Client: My target is a bacterial multi-ubiquitin domain-containing protein: MSNEHAKNGNDFTPIIIDNKPYKAPKSPMTGSELRALAVPPIASDYELWLEMPGDDDDKIADNQAVELKPGMHFYSVLGQINPGASDGTL

The starting nanobody is: QVQLQESGGGLVQAGGSLRLSCAVSGSFSSIAMSGWYRQAPGKQREFVASIFDDGDTAYRDSVKGRFTISRDNAKNTVYLQMNSLKPEDTAVYYCNAQVKLSDDGGPGDLYWGQGTQVTVSS

Here is the predicted structure of the unmutated complex.
């Protein structure tokens, strides 16, 4: 029941998104909140993924809460529906 | 244009101490964040510690209380003081840094060093 928020020395969790470091101000954070934390924010036509060492990577839904640990690696991947010629899943 | 040079690795007995240094050089306005990662044989690279230009620090849970990150802004150098070392700390340690190339205020990408070996024998 104690405040487990302070695994590190501060009120944040250091994470990486698309090879850039960020201070996550809380844990858990939803996919939408993680997208907004990135600079620039991750647009809706990209998927957000969590790298899972030794396992399949996890795709993060916008409303999915992710319990953050220091050093977690997220990355974005362009979805099917955003080519310049709009040749996705019509 | 930005180079990171690590030093201070080596072989040490369990319970011992080492201090790693990471000198950041090249063309840049300031260092926004720097930190240390490590990669043990057969494992993924993992976060160890970070320090931000406002003095905020963060640590991997397994090293908290044993490792201390610090920086010397005059020397553009980041340190990792590693105490009470355990065989499980054996890894190649990489420093990284996010720099600002100009004062436009936007965060840049991370630059990484080549790594320094730390071996903790039992």
């Amino acid at each position: 029941m104690s405040n487990e928020h302070a695994k590190n020395g501060n009120d944040f969790t250091p994470i990486i998104i698309d090879n850039k470091p960020y201070k996550a101000p809380k844990s858990p954070m939803t996919g939408s909140e993680l997208r907004a934390l990135a600079v620039p924010p991750i647009a809706s036509d990209y998927e957000l993924w969590l790298e899972m060492p030794g396992d399949d990577d996890d795709k993060i839904a916008d409303n999915q809460a992710v319990e953050l640990k220091p050093g977690m690696h997220f990355y974005s991947v362009l979805g099917q529906i955003n080519p310049g010629a709009s040749d996705g899943t019509l | 244009q930005v180079q990171l040079q690590e030093s201070g690795g080596g072989l040490v007995q369990a319970g011992g101490s080492l201090r790693l240094s990471c000198a950041v050089s090249g063309s840049f306005s300031s260092i926004a964040m720097s930190g240390w990662y490590r990669q043990a044989p057969g494992k993924q690279r993992e976060f160890v510690a970070s320090i931000f230009d406002d003095g905020d620090t963060a640590y991997r849970d397994s090293v908290k209380g044993r490792f201390t990150i610090s920086r010397d802004n005059a020397k553009n150098t980041v340190y990792l003081q590693m105490n009470s070392l355990k065989p499980e700390d054996t890894a190649v340690y990489y420093c990284n840094a996010q720099v600002k190339l100009s004062d436009d205020g936007g965060p840049g990408d991370l630059y990484w060093g080549q790594g320094t070996q730390v071996t903790v024998s039992s």

How does it sit?

Consultant: It covers several target strands and neighboring loops. Numbering runs sequentially along each chain, not by an antibody scheme. The binder's Phe47, Phe52 and Ala58 gather around target Phe12 and Pro14, while its Met33, Gln98 and Leu110 surround target Pro21. Binder Asp54 and Asp56 form salt bridges with target Lys23, and binder Asp109 with target Lys20. All structures and binding effects here are computed estimates, not measurements.

Client: What happens to affinity when the binder takes Leu110 to Ile?

Consultant: Predicted affinity falls. This CDR3 leucine rests on target Pro21, and with isoleucine no reliable pose emerges. Branching nearer the backbone may fit poorly here.

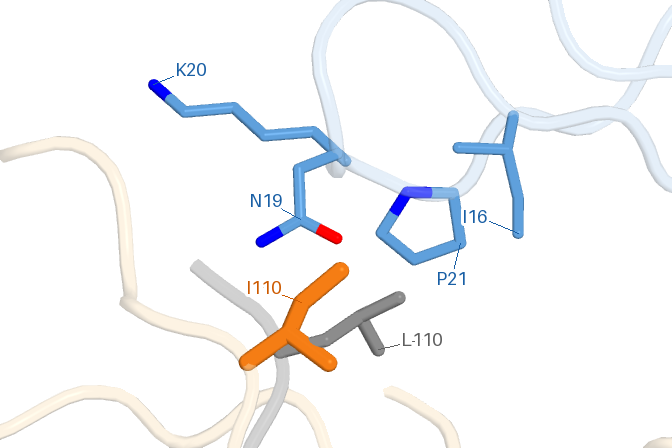
Leu110 to Ile overlaid on the earlier pose, old side chain gray, new orange, and target Ile16, Asn19, Lys20 and Pro21 blue. Each close-up shows one of several predicted models, with close polar atoms joined by dashes; the text counts only contacts that most of the models share.

Client: Predict the consequence of Phe52 to Val with Asp109 to Ser.

Consultant: Probably weaker engagement. The binder gives up a ring against target Phe12 and Lys23 and a charge paired with target Lys20, and its placement becomes uncertain. Either loss could be responsible.

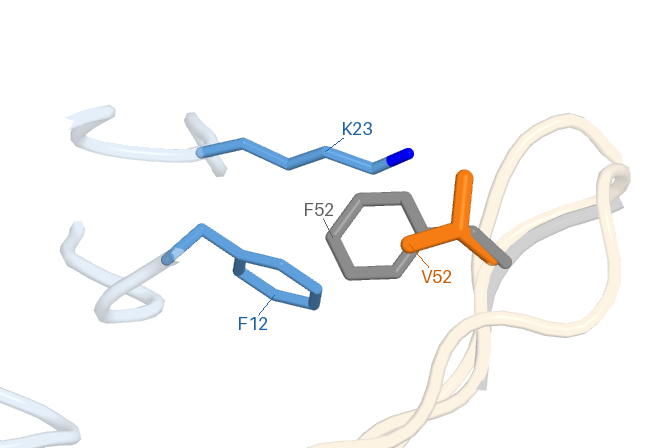
Phe52 to Val on the earlier pose, beside target Phe12 and Lys23.

Client: I only have budget for improvements. Does Thr57 to Ser with Pro107 to Met qualify?

Consultant: It doesn't; predicted binding is flat. Either residue at 57 only grazes target Gly9, Asn10 and Phe12, and 107 stays at the fringe by target Lys20, so little seems at stake.

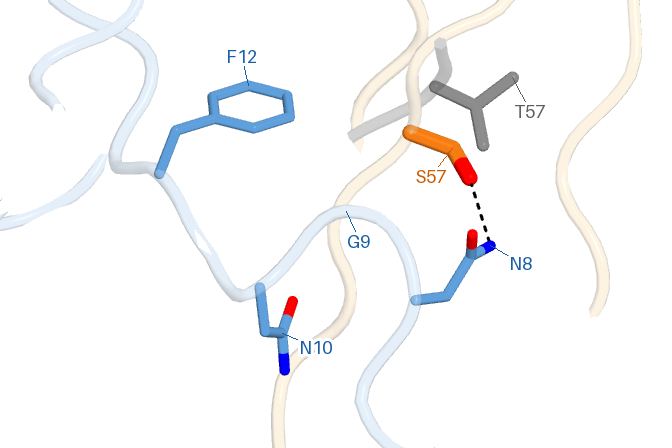
Thr57 to Ser near target Gly9, Asn10 and Phe12.

Client: How does affinity respond to Phe52 to Pro with Thr57 to Ser?

Consultant: It is expected to fall, and the pose is unresolved. Ser57 looks harmless in the previous step, so suspicion lands on proline, which removes the ring from target Phe12 and Lys23 and constrains the CDR2 backbone.

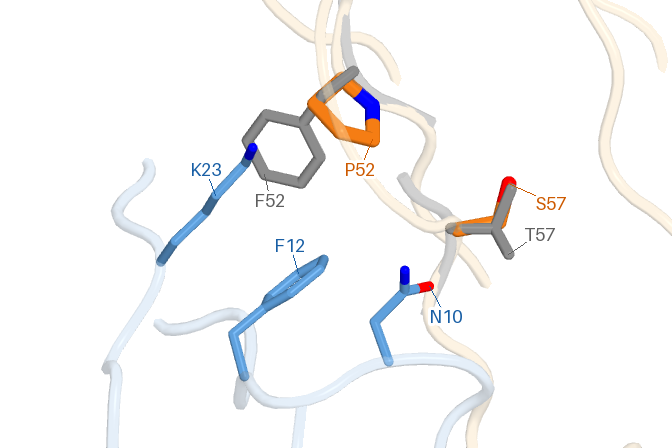
Phe52 to Pro and Thr57 to Ser on the earlier pose, near target Asn10, Phe12 and Lys23.

Client: What do you predict for Pro107 to Leu?

Consultant: Probably stronger engagement, and this becomes the working design. Leucine, like proline, only brushes target Lys20, but binder Leu110 gains a backbone-to-backbone hydrogen bond with target Asn19. The loop may settle differently, though removing proline cannot be the whole explanation, since the methionine variant brings no gain.

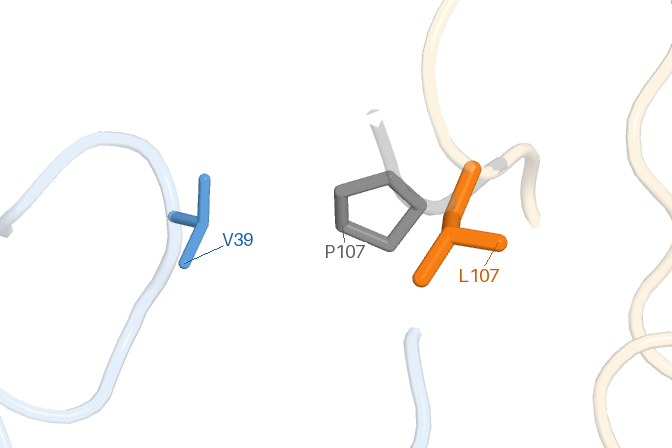
Pro107 to Leu near target Val39.

Client: Does Met33 to Leu with Ala58 to Phe earn a place in my budget?

Consultant: No; predicted binding drops sharply. Met33 lies against target Pro21, and Ala58 against target Phe12 and Pro14. The variant has no dependable pose, so contacts cannot show which swap is responsible.

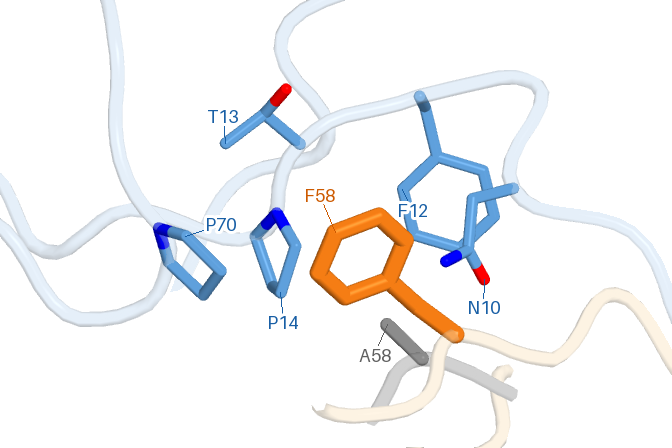
Ala58 to Phe near target Phe12, Pro14 and Pro70.

Client: What happens to affinity with Asp56 to Tyr?

Consultant: Computed affinity falls steeply. Aspartate touches target Phe12 and pairs with target Lys23, whereas tyrosine leaves the binder without a clear placement. Lost charge, added bulk or both could explain it.

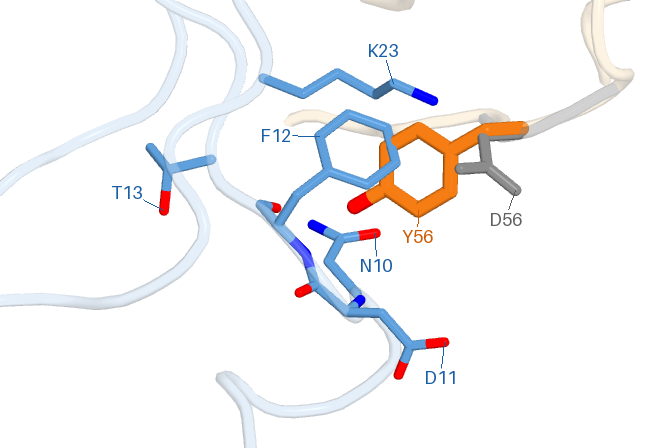
Asp56 to Tyr on the earlier pose, near target Phe12 and Lys23.

Client: Predict the effect of Asp54 to Tyr, Leu107 to Phe, Gly108 to Ser and Asp109 to Met.

Consultant: Probably much weaker engagement, with no trustworthy pose. Positions 107 and 108 only skim the target, but the aspartates bridge to its Lys23 and Lys20. Losing both is a plausible cause, though nothing isolates it.

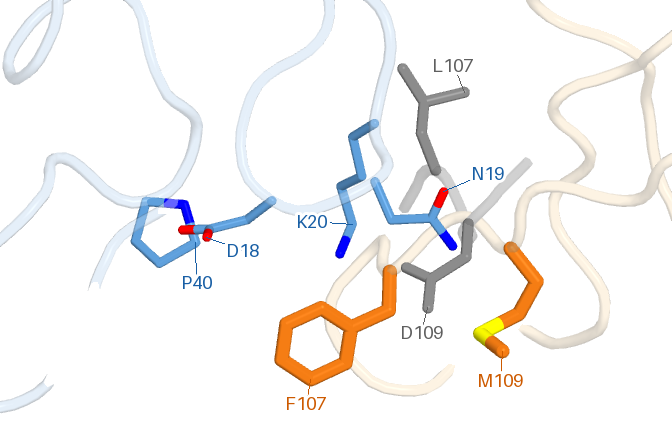
Asp109 to Met and Leu107 to Phe on the earlier pose, near target Asn19, Lys20 and Pro40.

Client: Would Ser34 to Gly, Ala58 to Phe, Gly108 to Tyr and Asp109 to Ala qualify for funding?

Consultant: They qualify; predicted binding rises greatly, making this the working design. Tyr108 lies along target Asn19, Lys20 and Pro21, where glycine offered almost nothing. Phe58 keeps alanine's contacts with target Phe12 and Pro14 and also reaches Pro70. Ala109 gives up the salt bridge, and position 34 has no steady contact either way.

The pose shifts too: binder Ala32 and Phe52 reach target Pro21, while binder Leu110 loses its backbone bond. Broader aromatic packing may outweigh the lost polar contacts, but no single swap can claim the gain. Phe58 also appears in an earlier losing pair, so context seems to matter.

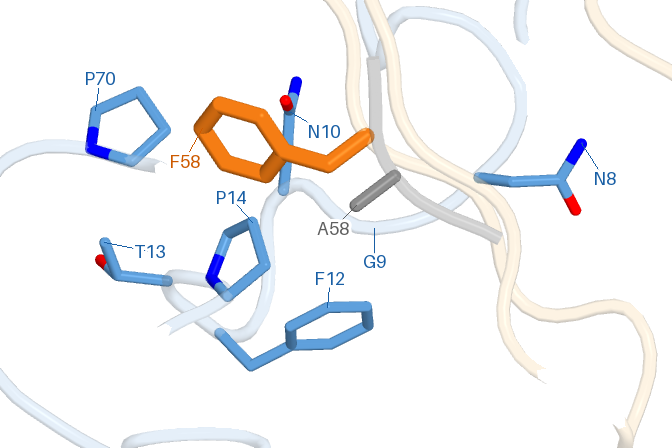
Ala58 to Phe beside target Phe12, Thr13, Pro14 and Pro70.

Client: Where does affinity go with Ala32 to Glu, Met33 to Leu, Phe58 to Asn and Gln98 to Met?

Consultant: Far down, in the prediction. The pose moves, and Glu32 nearly loses alanine's contact with target Pro21. Asn58 hydrogen bonds to the backbone of target Phe12 but no longer reaches Pro70. Positions 33 and 98 keep their partners, so thinner packing at 32 and 58 is my guess.

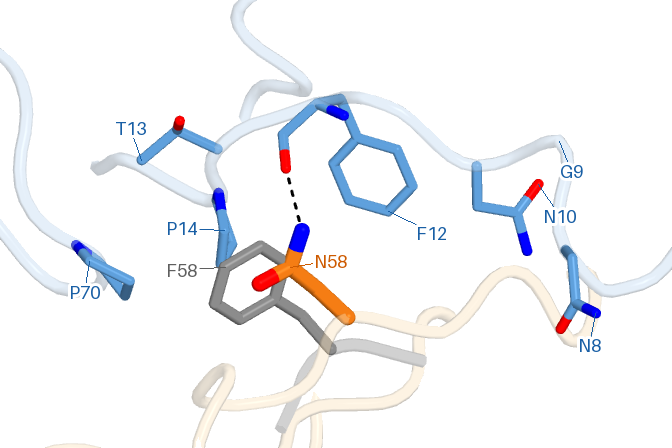
Phe58 to Asn near target Phe12, Pro14 and Pro70.

Client: What is the forecast for Met33 to Leu with Gln98 to Ala?

Consultant: Probably stronger engagement, and both join the working design. Both positions still touch target Pro21, though 98 lets go of target Ile16. Binder Tyr108 gains a backbone hydrogen bond to target Asn19, and binder Leu110 meets target His73. The smaller alanine may let CDR3 settle, but the two swaps are not separated.

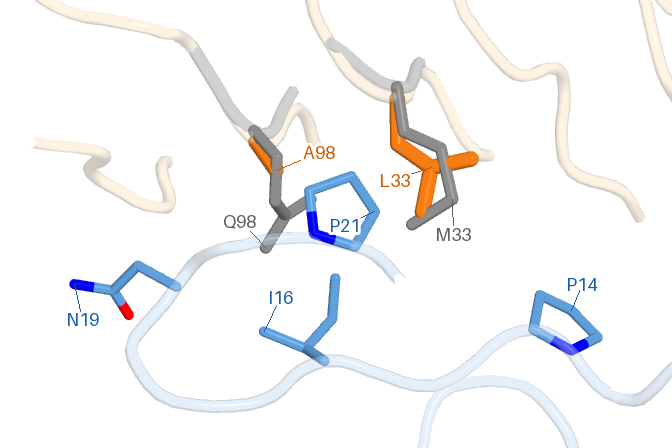
Gln98 to Ala and Met33 to Leu near target Ile16, Asn19 and Pro21.

Client: Is Phe52 to Val with Leu110 to Arg worth paying for?

Consultant: It isn't; modelled binding drops heavily and no convincing pose remains. Phe52 now spans target Phe12, Pro14, Pro21, Tyr22 and Lys23, probably too much surface for valine. Arginine also replaces a nonpolar contact at target His73 with a charge, which may contribute.

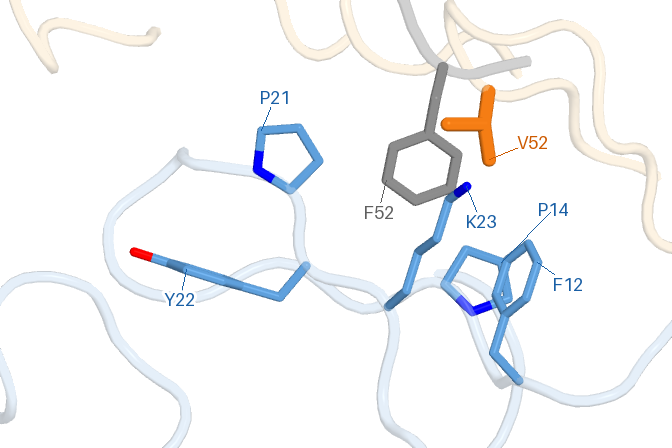
Phe52 to Val among target Phe12, Pro14, Pro21, Tyr22 and Lys23.

Client: What does Asp56 to Thr do to affinity?

Consultant: Predicted affinity holds steady, so Asp56 stays. Threonine still sits against target Phe12 and Lys23, with a hydrogen bond replacing the salt bridge. The charge appears dispensable here, suggesting that bulk is tyrosine's problem in the earlier step.

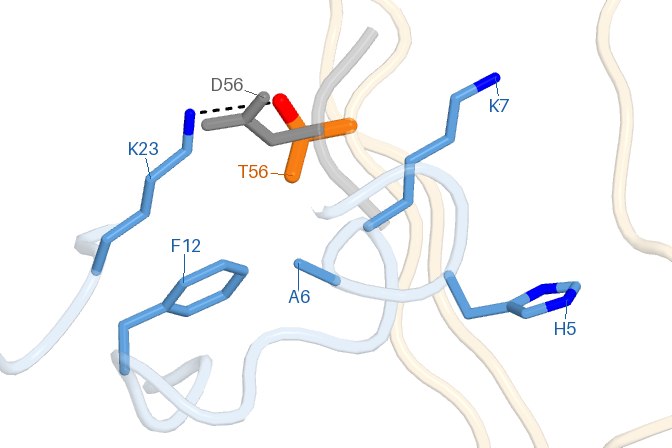
Asp56 to Thr beside target Phe12 and Lys23.

Client: Predict the result of Leu33 to Met, Asp56 to Gln, Ala98 to Val and Leu110 to Glu.

Consultant: Probably weaker engagement. Met33 and Val98 add contact with target Ile16, Gln56 trades the salt bridge to target Lys23 for a hydrogen bond, and Glu110 bonds to target His73. However, binder Tyr108 loses its backbone bond to target Asn19, which may matter more than the additions.

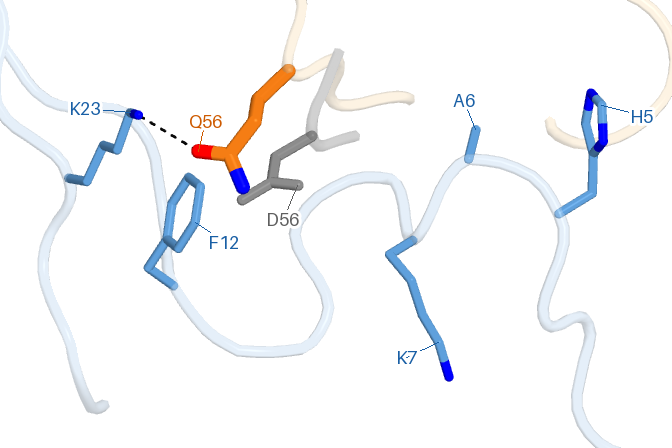
Asp56 to Gln beside target Phe12 and Lys23.

Client: Does Leu110 to Met make the budget?

Consultant: No; expected binding is about level. Methionine keeps leucine's contact with target His73 and extends to Ile16 and Asn19, so touching more residues need not help.

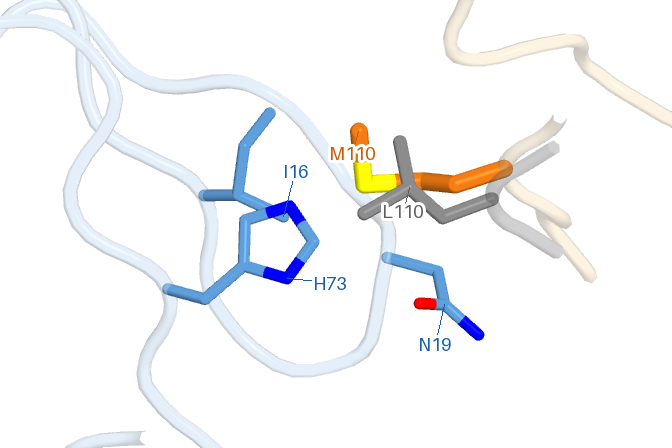
Leu110 to Met near target Ile16, Asn19 and His73.

Client: What happens to affinity with Leu33 to Trp and Tyr108 to Trp?

Consultant: It is predicted to plunge. Trp33 spreads from target Pro21 onto Pro14 and Ile16. Trp108 keeps tyrosine's neighbors but loses the bond to target Asn19, and binder Leu110 leaves target His73. The larger rings may crowd CDR3 out of position.

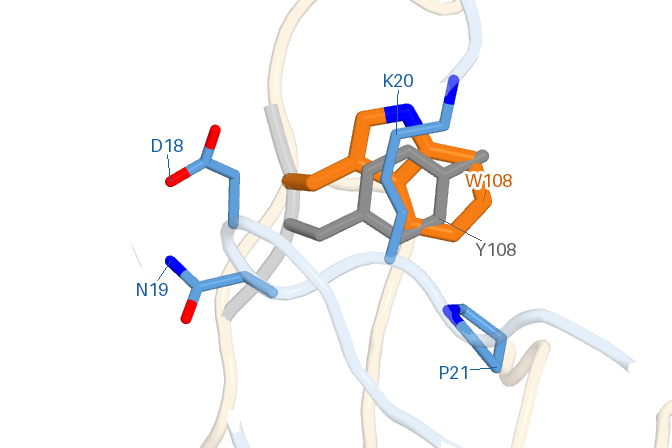
Tyr108 to Trp along target Asn19, Lys20 and Pro21.

Client: What consequence do you expect from Phe52 to Tyr?

Consultant: Probably weaker engagement. Tyrosine gains a hydrogen bond to the backbone of target Tyr22 but loses contact with Pro21. This largely nonpolar patch may not repay the cost of burying a hydroxyl.

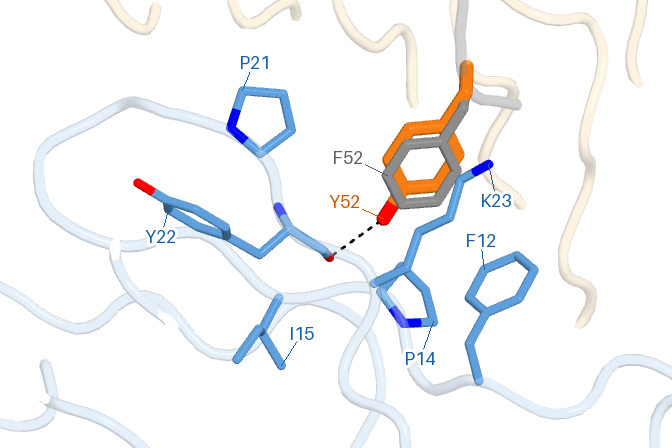
Phe52 to Tyr near target Phe12, Pro21 and Tyr22.

Client: Should I fund Ala32 to Arg, Ala98 to Val, Asp103 to Glu and Leu110 to Pro?

Consultant: No; computed binding goes down. Positions 32 and 98 stay on target Pro21, and 103 has no lasting contact either way. Pro110 loses target His73 and merely grazes Asn19, making it a suspect, though an unproven one.

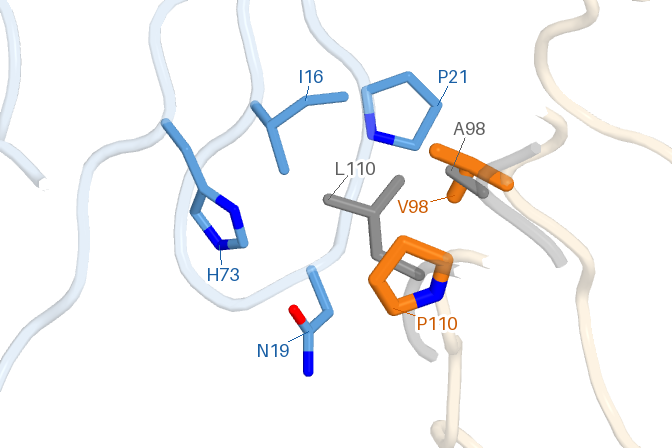
Ala98 to Val and Leu110 to Pro near target Asn19, Pro21 and His73.

Client: Which design comes out best overall?

Consultant: The working design carrying Met33 to Leu, Ser34 to Gly, Ala58 to Phe, Gln98 to Ala, Pro107 to Leu, Gly108 to Tyr and Asp109 to Ala. It has a confidently modelled interface and is predicted to bind far better than the start.

Its sequence is: QVQLQESGGGLVQAGGSLRLSCAVSGSFSSIALGGWYRQAPGKQREFVASIFDDGDTFYRDSVKGRFTISRDNAKNTVYLQMNSLKPEDTAVYYCNAAVKLSDDGGLYALYWGQGTQVTVSS

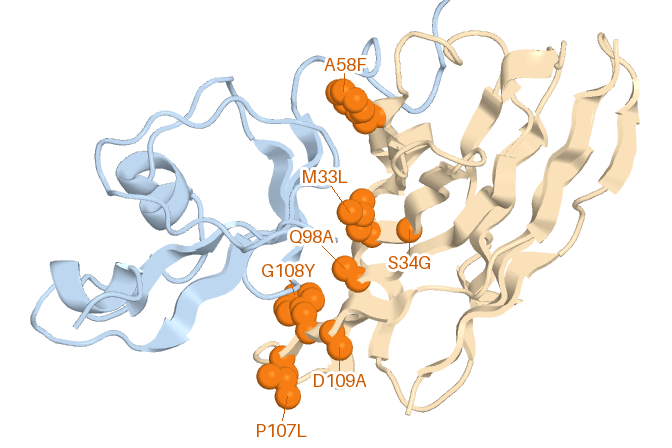
The whole final complex, target pale blue and binder pale orange, with side chains that differ from the start as orange spheres.

Client: So what does this target want from a binder?

Consultant: The predictions favor aromatic cover over target Phe12, Pro14 and Pro70, supplied by binder Phe47, Phe52 and Phe58. Around target Pro21 they favor modest nonpolar side chains, the binder's Ala32, Leu33 and Ala98, with Tyr108 lying alongside and bonding to target Asn19. Target Lys23 pairs with binder Asp54 and a small polar residue at 56, aspartate or threonine, while leucine or methionine at binder 110 suits target His73.

They argue against replacing binder Phe52, even with tyrosine, putting a large ring at 56, or placing tryptophans at both 33 and 108. Be wary, too, of gaining a hydrogen bond at the expense of existing packing.